How can a small helical protein grip a surface made largely of loops, exposed backbone and scattered acidic side chains? That was the problem posed by this site on a Maf-like protein from Phaffomycetaceae. Its nonpolar residues lay among polar groups, which are costly to strip of water unless the binder offers them new partners.

The target sequence was: MPTQAMKHPLFDKLGSKRFILASTSPRRIEILTQMGIQNINVVPSNFEENLDKANYTPKEYVRNTALGKARAVYDRLKANNEHENTVIVSADTVIELEGKIYEKPRNAEEQLINLKKFRDSVSPQHVLSGVIVIVDGVEFTHVEDTSIVFDPEASDELLEAYVGTGEGLDVAAGYRVQSLGALLMKRIEGDYFNVVGLPFRGTFVLLQKALSV

The starting minibinder, 71 residues forming two helices joined by a loop, was: SRARRLFRQFLQKLEVLEAEKERNVEKVFEDFLRRGGHVGIQEYYRKHEEEYQKFYGKLAVEREKYLRALQ

Predicted complex (target, then binder):
Amino acid sequence: MPTQAMKHPLFDKLGSKRFILASTSPRRIEILTQMGIQNINVVPSNFEENLDKANYTPKEYVRNTALGKARAVYDRLKANNEHENTVIVSADTVIELEGKIYEKPRNAEEQLINLKKFRDSVSPQHVLSGVIVIVDGVEFTHVEDTSIVFDPEASDELLEAYVGTGEGLDVAAGYRVQSLGALLMKRIEGDYFNVVGLPFRGTFVLLQKALSV
Amino acid sequence: SRARRLFRQFLQKLEVLEAEKERNVEKVFEDFLRRGGHVGIQEYYRKHEEEYQKFYGKLAVEREKYLRALQ
Repeated sequence: MPTQAMKHPLFDKLGSKRFILASTSPRRIEILTQMGIQNINVVPSNFEENLDKANYTPKEYVRNTALGKARAVYDRLKANNEHENTVIVSADTVIELEGKIYEKPRNAEEQLINLKKFRDSVSPQHVLSGVIVIVDGVEFTHVEDTSIVFDPEASDELLEAYVGTGEGLDVAAGYRVQSLGALLMKRIEGDYFNVVGLPFRGTFVLLQKALSV
Repeated sequence: SRARRLFRQFLQKLEVLEAEKERNVEKVFEDFLRRGGHVGIQEYYRKHEEEYQKFYGKLAVEREKYLRALQ
């Protein structure tokens, strides 16, 4: 898909550096490409995402997990003397309802149970992302919070039909907002791209801070 | 009930197909990383989309069988 290039001093600064994404997410790669970032180097963090959720609020959890990912890549680059002139971006995203984090459903039946719970909850869901930028060993942090209100009038038939499409089994909480999952929602408040995989404006602003532009 | 049993059987087939798609998508991504993790990023997107389209195509056949069995 062709993208119109936006001219901004940030991209000139990024062009002089090696841009590294410490994430394997195709959606995050696509979002950064859409933002205008060229020559993305995808480097898996190999950071084990096993922090004890009981020891953190959901916001602390995503921030610390994203930080662990970014540091793992930075430390590996530094050990190989490859850390100079780099920009490292990492992210972690959880979907939270009433304090509980919803990961990938284990199967389609759990997916359906969860979707019914989301529909029936009086509380909004929170899509929380921690985003980390490391430049010259200096760490910059952003936490994004997007609220989702499910349609309380969505029928069991609609939820079953959605699960029957096969969409959502491979993503947190079991739905894709950018696709048919949008049919299940009444309202989104905040950054839509955060729900897709990476906050758009929040990441751009964080990069501006990190590169003093 | 019969309807619930048929739905669960369909979901089992869906899960098998989804697992196959996950394996194939992972191979596509691993190939991309072997090439340096930035070269051919547009071809990576295209191949990734192709695996999803194969999955949805196979699933559409199974969903149609399920819907006919309900009648």

Every structure and every change in binding described here was computed, and none was measured. In each round, a variant of the running best was made and compared with it.

Round 1 made two replacements in the starting binder, L14F/L59F. L14, in the first helix, lay against target G164, G166 and L169, and L59, in the second, touched target T165. With both introduced, the predicted affinity fell, and the leucines were kept. The variant could not be placed reliably on the target. Two aromatic rings may have been too bulky for this stretch of backbone, but neither could be blamed individually.

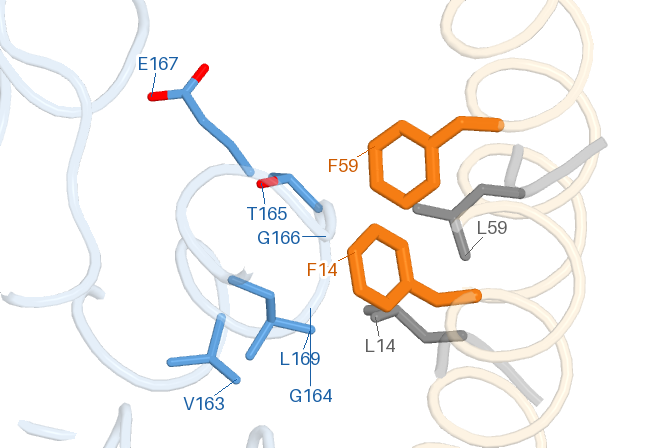
L14F/L59F near target V163 to E167 and L169, with old side chains in gray, new ones in orange and target residues in blue. Only one of the repeated predictions is pictured each time, with dashes for its possible hydrogen bonds; only those that persist from model to model count as bonds in the text.

Round 2 tried E15F. The binder's glutamate touched target N107 and A108 and hydrogen-bonded to the backbone of A108. Next to the running best, the variant was predicted to bind worse, and it was dropped. Its position on the target was uncertain, leaving no new contacts to interpret. A phenyl ring cannot make the glutamate's hydrogen bond, which may explain the loss.

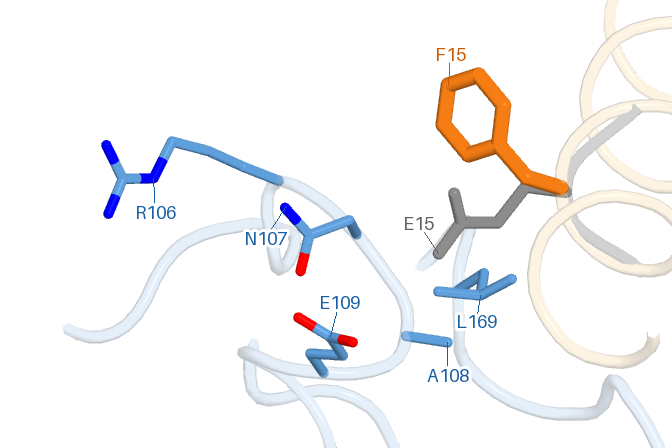
E15F laid onto the earlier design's pose, near target N107, A108 and E109.

Round 3 used E15N to replace the same glutamate, beside target N107 and A108, with asparagine. In simulations of the complex, the variant was predicted to bind far more favorably, and it became the running best. N15 kept the N107 contact and the backbone hydrogen bond, and added a hydrogen bond to target E109. A short, neutral amide can donate to a carboxylate that glutamate would repel, which probably suited this spot. Elsewhere, binder F7 and L11 gained contacts with target L112 and E109, while binder I41, Y52 and R63 lost interactions.

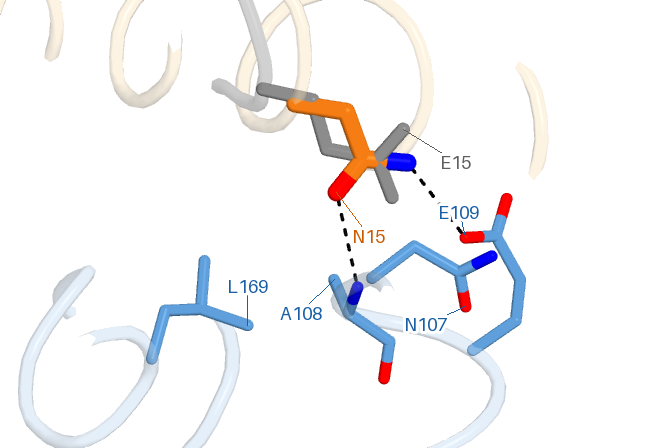
E15N beside target N107, A108, E109 and L169.

Round 4 altered the binder's loop with G37W/H38V. G37 only grazed target I40, and H38 only grazed target I40 and N41. The modelled complex seemed about as tightly bound as before, and the pair was not retained. W37 settled against target V42, V38 found no lasting partner, and binder L14 lost its contact with target G164. The gains and losses may have cancelled.

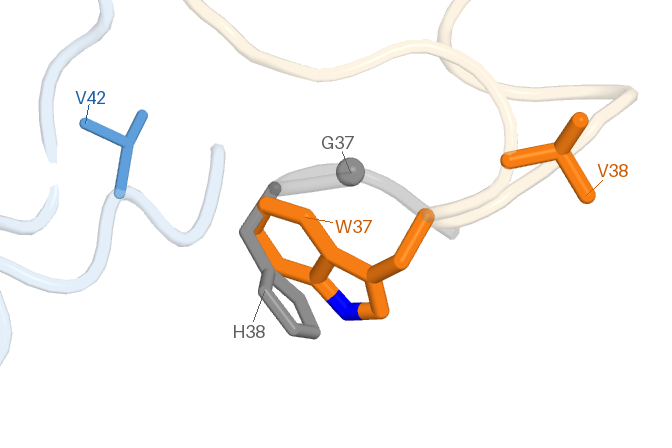
G37W/H38V near target V42, with the old binder laid onto the new pose.

Round 5 tested L14Q, exchanging the leucine that covered target G164, G166 and L169 for a polar side chain. The variant lost a great deal of predicted affinity and was discarded. Q14 still touched L169 and formed a hydrogen bond to the backbone of target V163, and binder R63 regained one to the backbone of target G164. These bonds apparently did not repay the cost of burying an amide and giving up nonpolar packing.

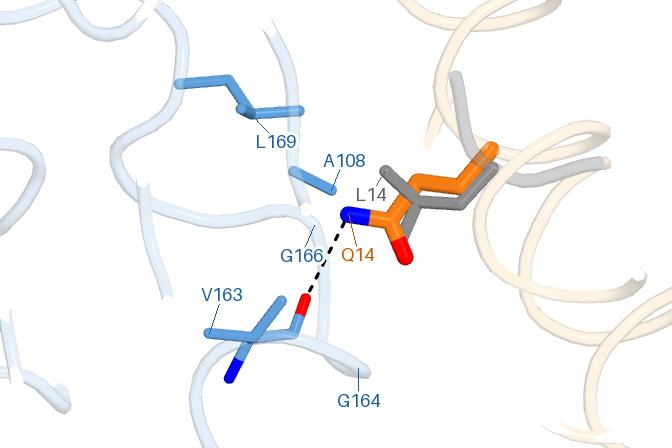
L14Q among target A108, V163, G164, G166 and L169.

Round 6 used E18D to shorten a first-helix glutamate that rested on target L169. With this replacement, the computed affinity held steady, and E18 stayed. Aspartate kept both the charge and the L169 contact, so the extra methylene group seemed to matter little.

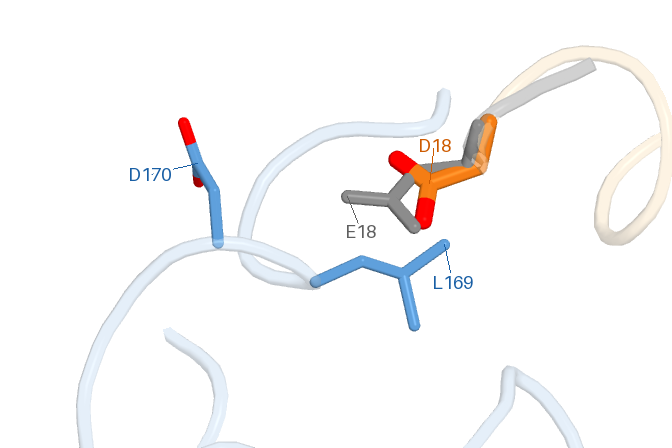
E18D beside target L169 and D170.

Round 7 introduced L59V, where the binder's leucine now made only glancing contact with target G164, T165 and G166. Next to the running best, the variant was expected to bind better, and it was carried forward. V59 sat against T165. Binder H48 gained contact with target P26 and binder R63 bonded to the backbone of target G164, although binder L14 lost target L169. The smaller side chain may have let the second helix seat more closely.

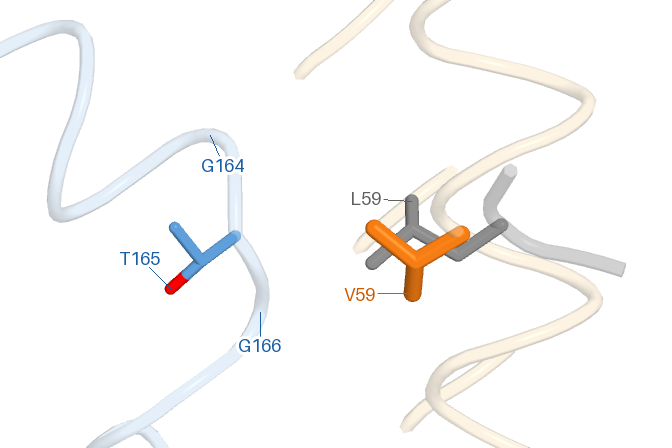
L59V beside target G164, T165 and G166.

Round 8 combined Q12R/L14I in the first helix. Q12 hydrogen-bonded to target E109, and L14 lay on target G164. In simulations, the variant was predicted to bind more favorably than the running best, and it took that design's place. R12 only brushed E109, while I14 kept the G164 contact. These contacts did not explain the gain, and neither replacement was tested alone.

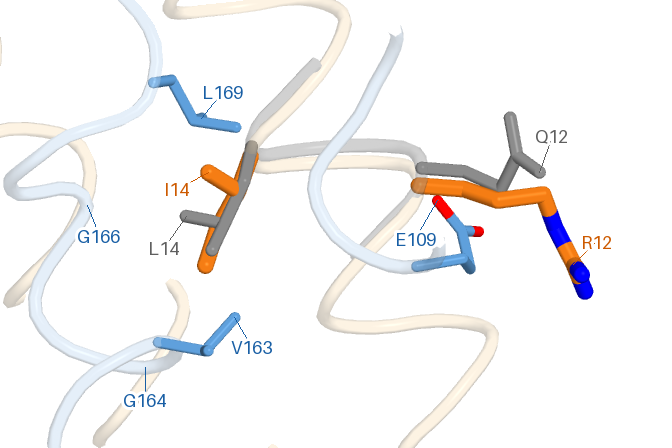
Q12R/L14I near target E109, V163, G164, G166 and L169.

Round 9 tried Y56L at a second-helix tyrosine that leaned on target E167. The modelled complex seemed about as tightly bound, so the running best was unchanged. L56 touched target G166 instead. Binder F29, I41 and Y44 picked up interactions, while Y44 lost target P26 and binder Y52 lost target D170, suggesting a roughly even trade.

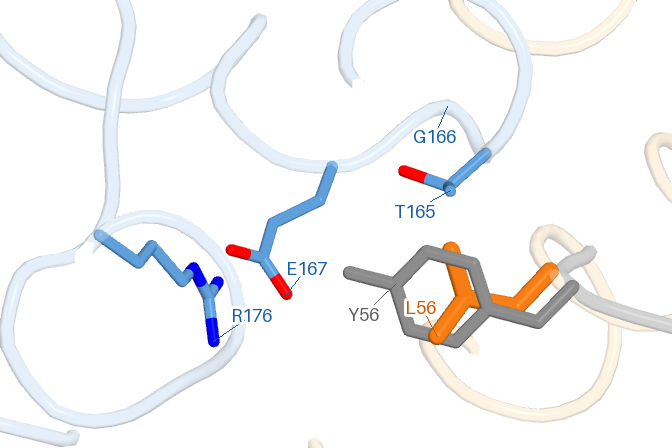
Y56L near target T165, G166, E167 and R176.

Round 10 made F29T, replacing a first-helix phenylalanine that lay against target T24. The variant gained predicted affinity and was adopted. T29 still touched T24, binder L33 now reached target T24 and V42, and binder Y44 hydrogen-bonded to the backbone of T24. Removing the large ring probably allowed these neighbours to approach the target.

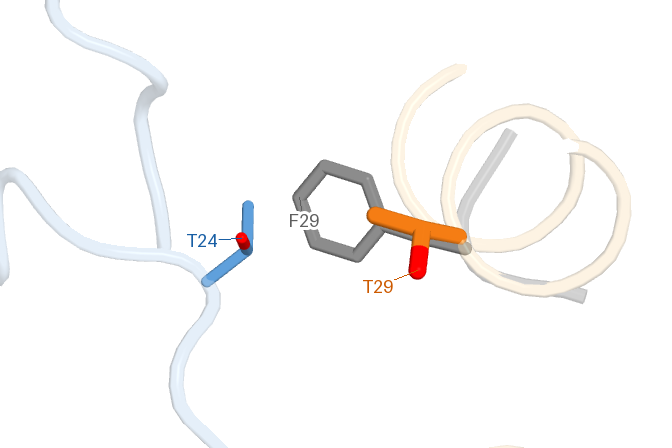
F29T beside target T24.

Round 11 enlarged a nearby ring with F32W, where the phenylalanine touched target V42. With tryptophan introduced, the predicted affinity was essentially unchanged, and F32 remained. W32 reached target I29 as well as V42, but the extra contact apparently added little.

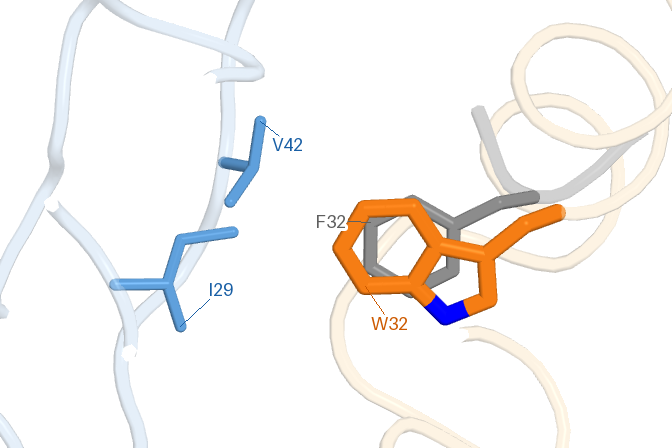
F32W near target I29 and V42.

Round 12 replaced two second-helix tyrosines, Y45L/Y56L. Y45 lay over target P26 and I29 and hydrogen-bonded to the backbone of target E30, while Y56 touched target E167. Next to the running best, the variant was predicted to bind better, and both replacements were kept. L45 retained P26 and I29 without the hydrogen bond, and L56 moved to target G166. Among other shifts, binder V59 also reached G166, and binder Y52 traded its bond to target D170 for contact with target R176.

Y56L alone had made little predicted difference, which pointed toward Y45L or a joint effect, although that earlier test lacked F29T. A leucine at position 45 may have covered the nonpolar patch with less bulk.

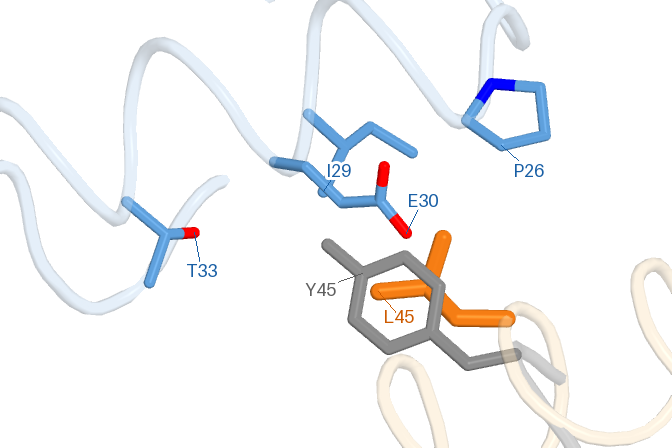
Y45L near target P26, I29, E30 and T33.

Round 13 tested L45M at the leucine now covering target P26 and I29. In simulations, the variant was predicted to bind about as favorably as the running best, which kept its leucine. Methionine preserved both contacts and extended to target E30. Either aliphatic side chain seemed sufficient for this patch.

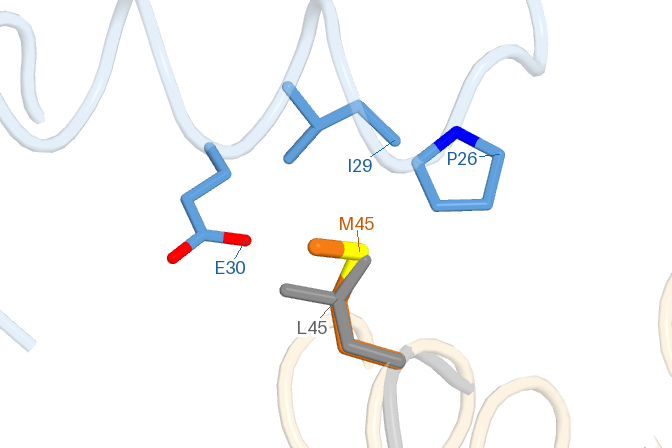
L45M beside target P26, I29 and E30.

Round 14 paired E18H/H48V. Binder E18 touched target L169 and sat near the like charge of target D170, while H48 rested on target P26. With the pair, the computed complex seemed no more or less tightly bound, and neither replacement was kept. H18 contacted both L169 and D170, and V48 stayed on P26. Removing the apparent repulsion brought no evident benefit in this combination.

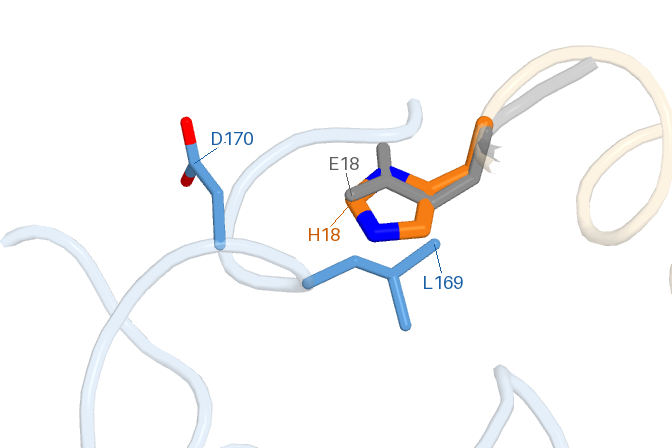
E18H beside target L169 and D170.

Round 15 tried E18F at the same glutamate, next to target L169 and D170. The variant kept its predicted affinity and was not adopted. F18 lay against both target residues. Since acidic and aromatic side chains fared alike, this position probably contributed little, perhaps because it remained partly exposed to water.

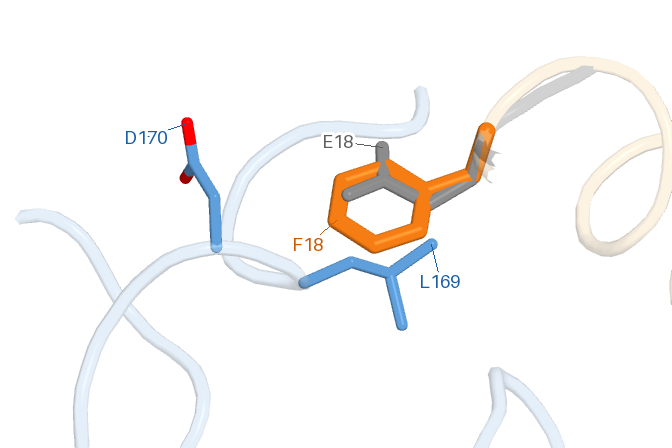
E18F beside target L169 and D170.

The best design overall was the round 12 variant, which carried Q12R/L14I/E15N/F29T/Y45L/Y56L/L59V. It was predicted to bind far better than the start, and its interface was modelled with confidence.

Its sequence was: SRARRLFRQFLRKINVLEAEKERNVEKVTEDFLRRGGHVGIQEYLRKHEEEYQKFLGKVAVEREKYLRALQ

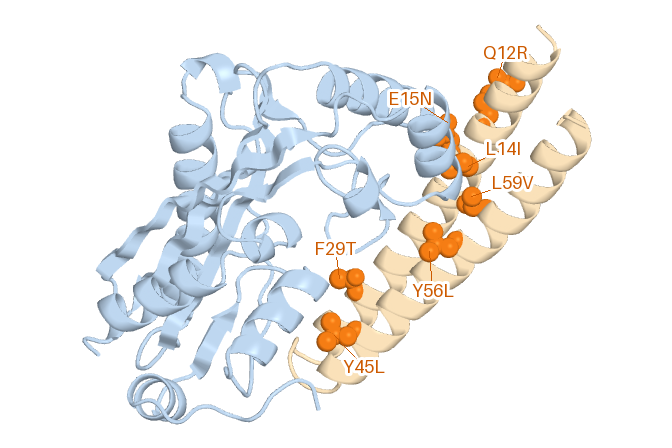
The final complex, with the target in pale blue, the binder in pale orange and side chains that differ from the start as orange spheres.

Against this target, the predictions most clearly favored a small, neutral hydrogen-bonding side chain at binder position 15, facing target E109 and the backbone of A108. They also favored an aliphatic residue, leucine or isoleucine, at position 14 over target G164. Compact side chains were preferred at position 59, with valine on target T165 and G166, and at position 29, with threonine on target T24. Leucine or methionine at position 45 suited target P26 and I29, in designs that also had leucine at 56.

Binder F7, F10, L11, L33, I41, Y44, Y52 and F55 supplied further packing, while K21 formed a salt bridge with target D170 and R63 bonded to the backbone of target G164, although none of these was varied. Replacements at binder positions 18, 32, 37, 38 and 48 made little predicted difference, even when they added contacts. The predictions argued against polar glutamine at 14, phenylalanine at 15, and phenylalanines at 14 and 59 together.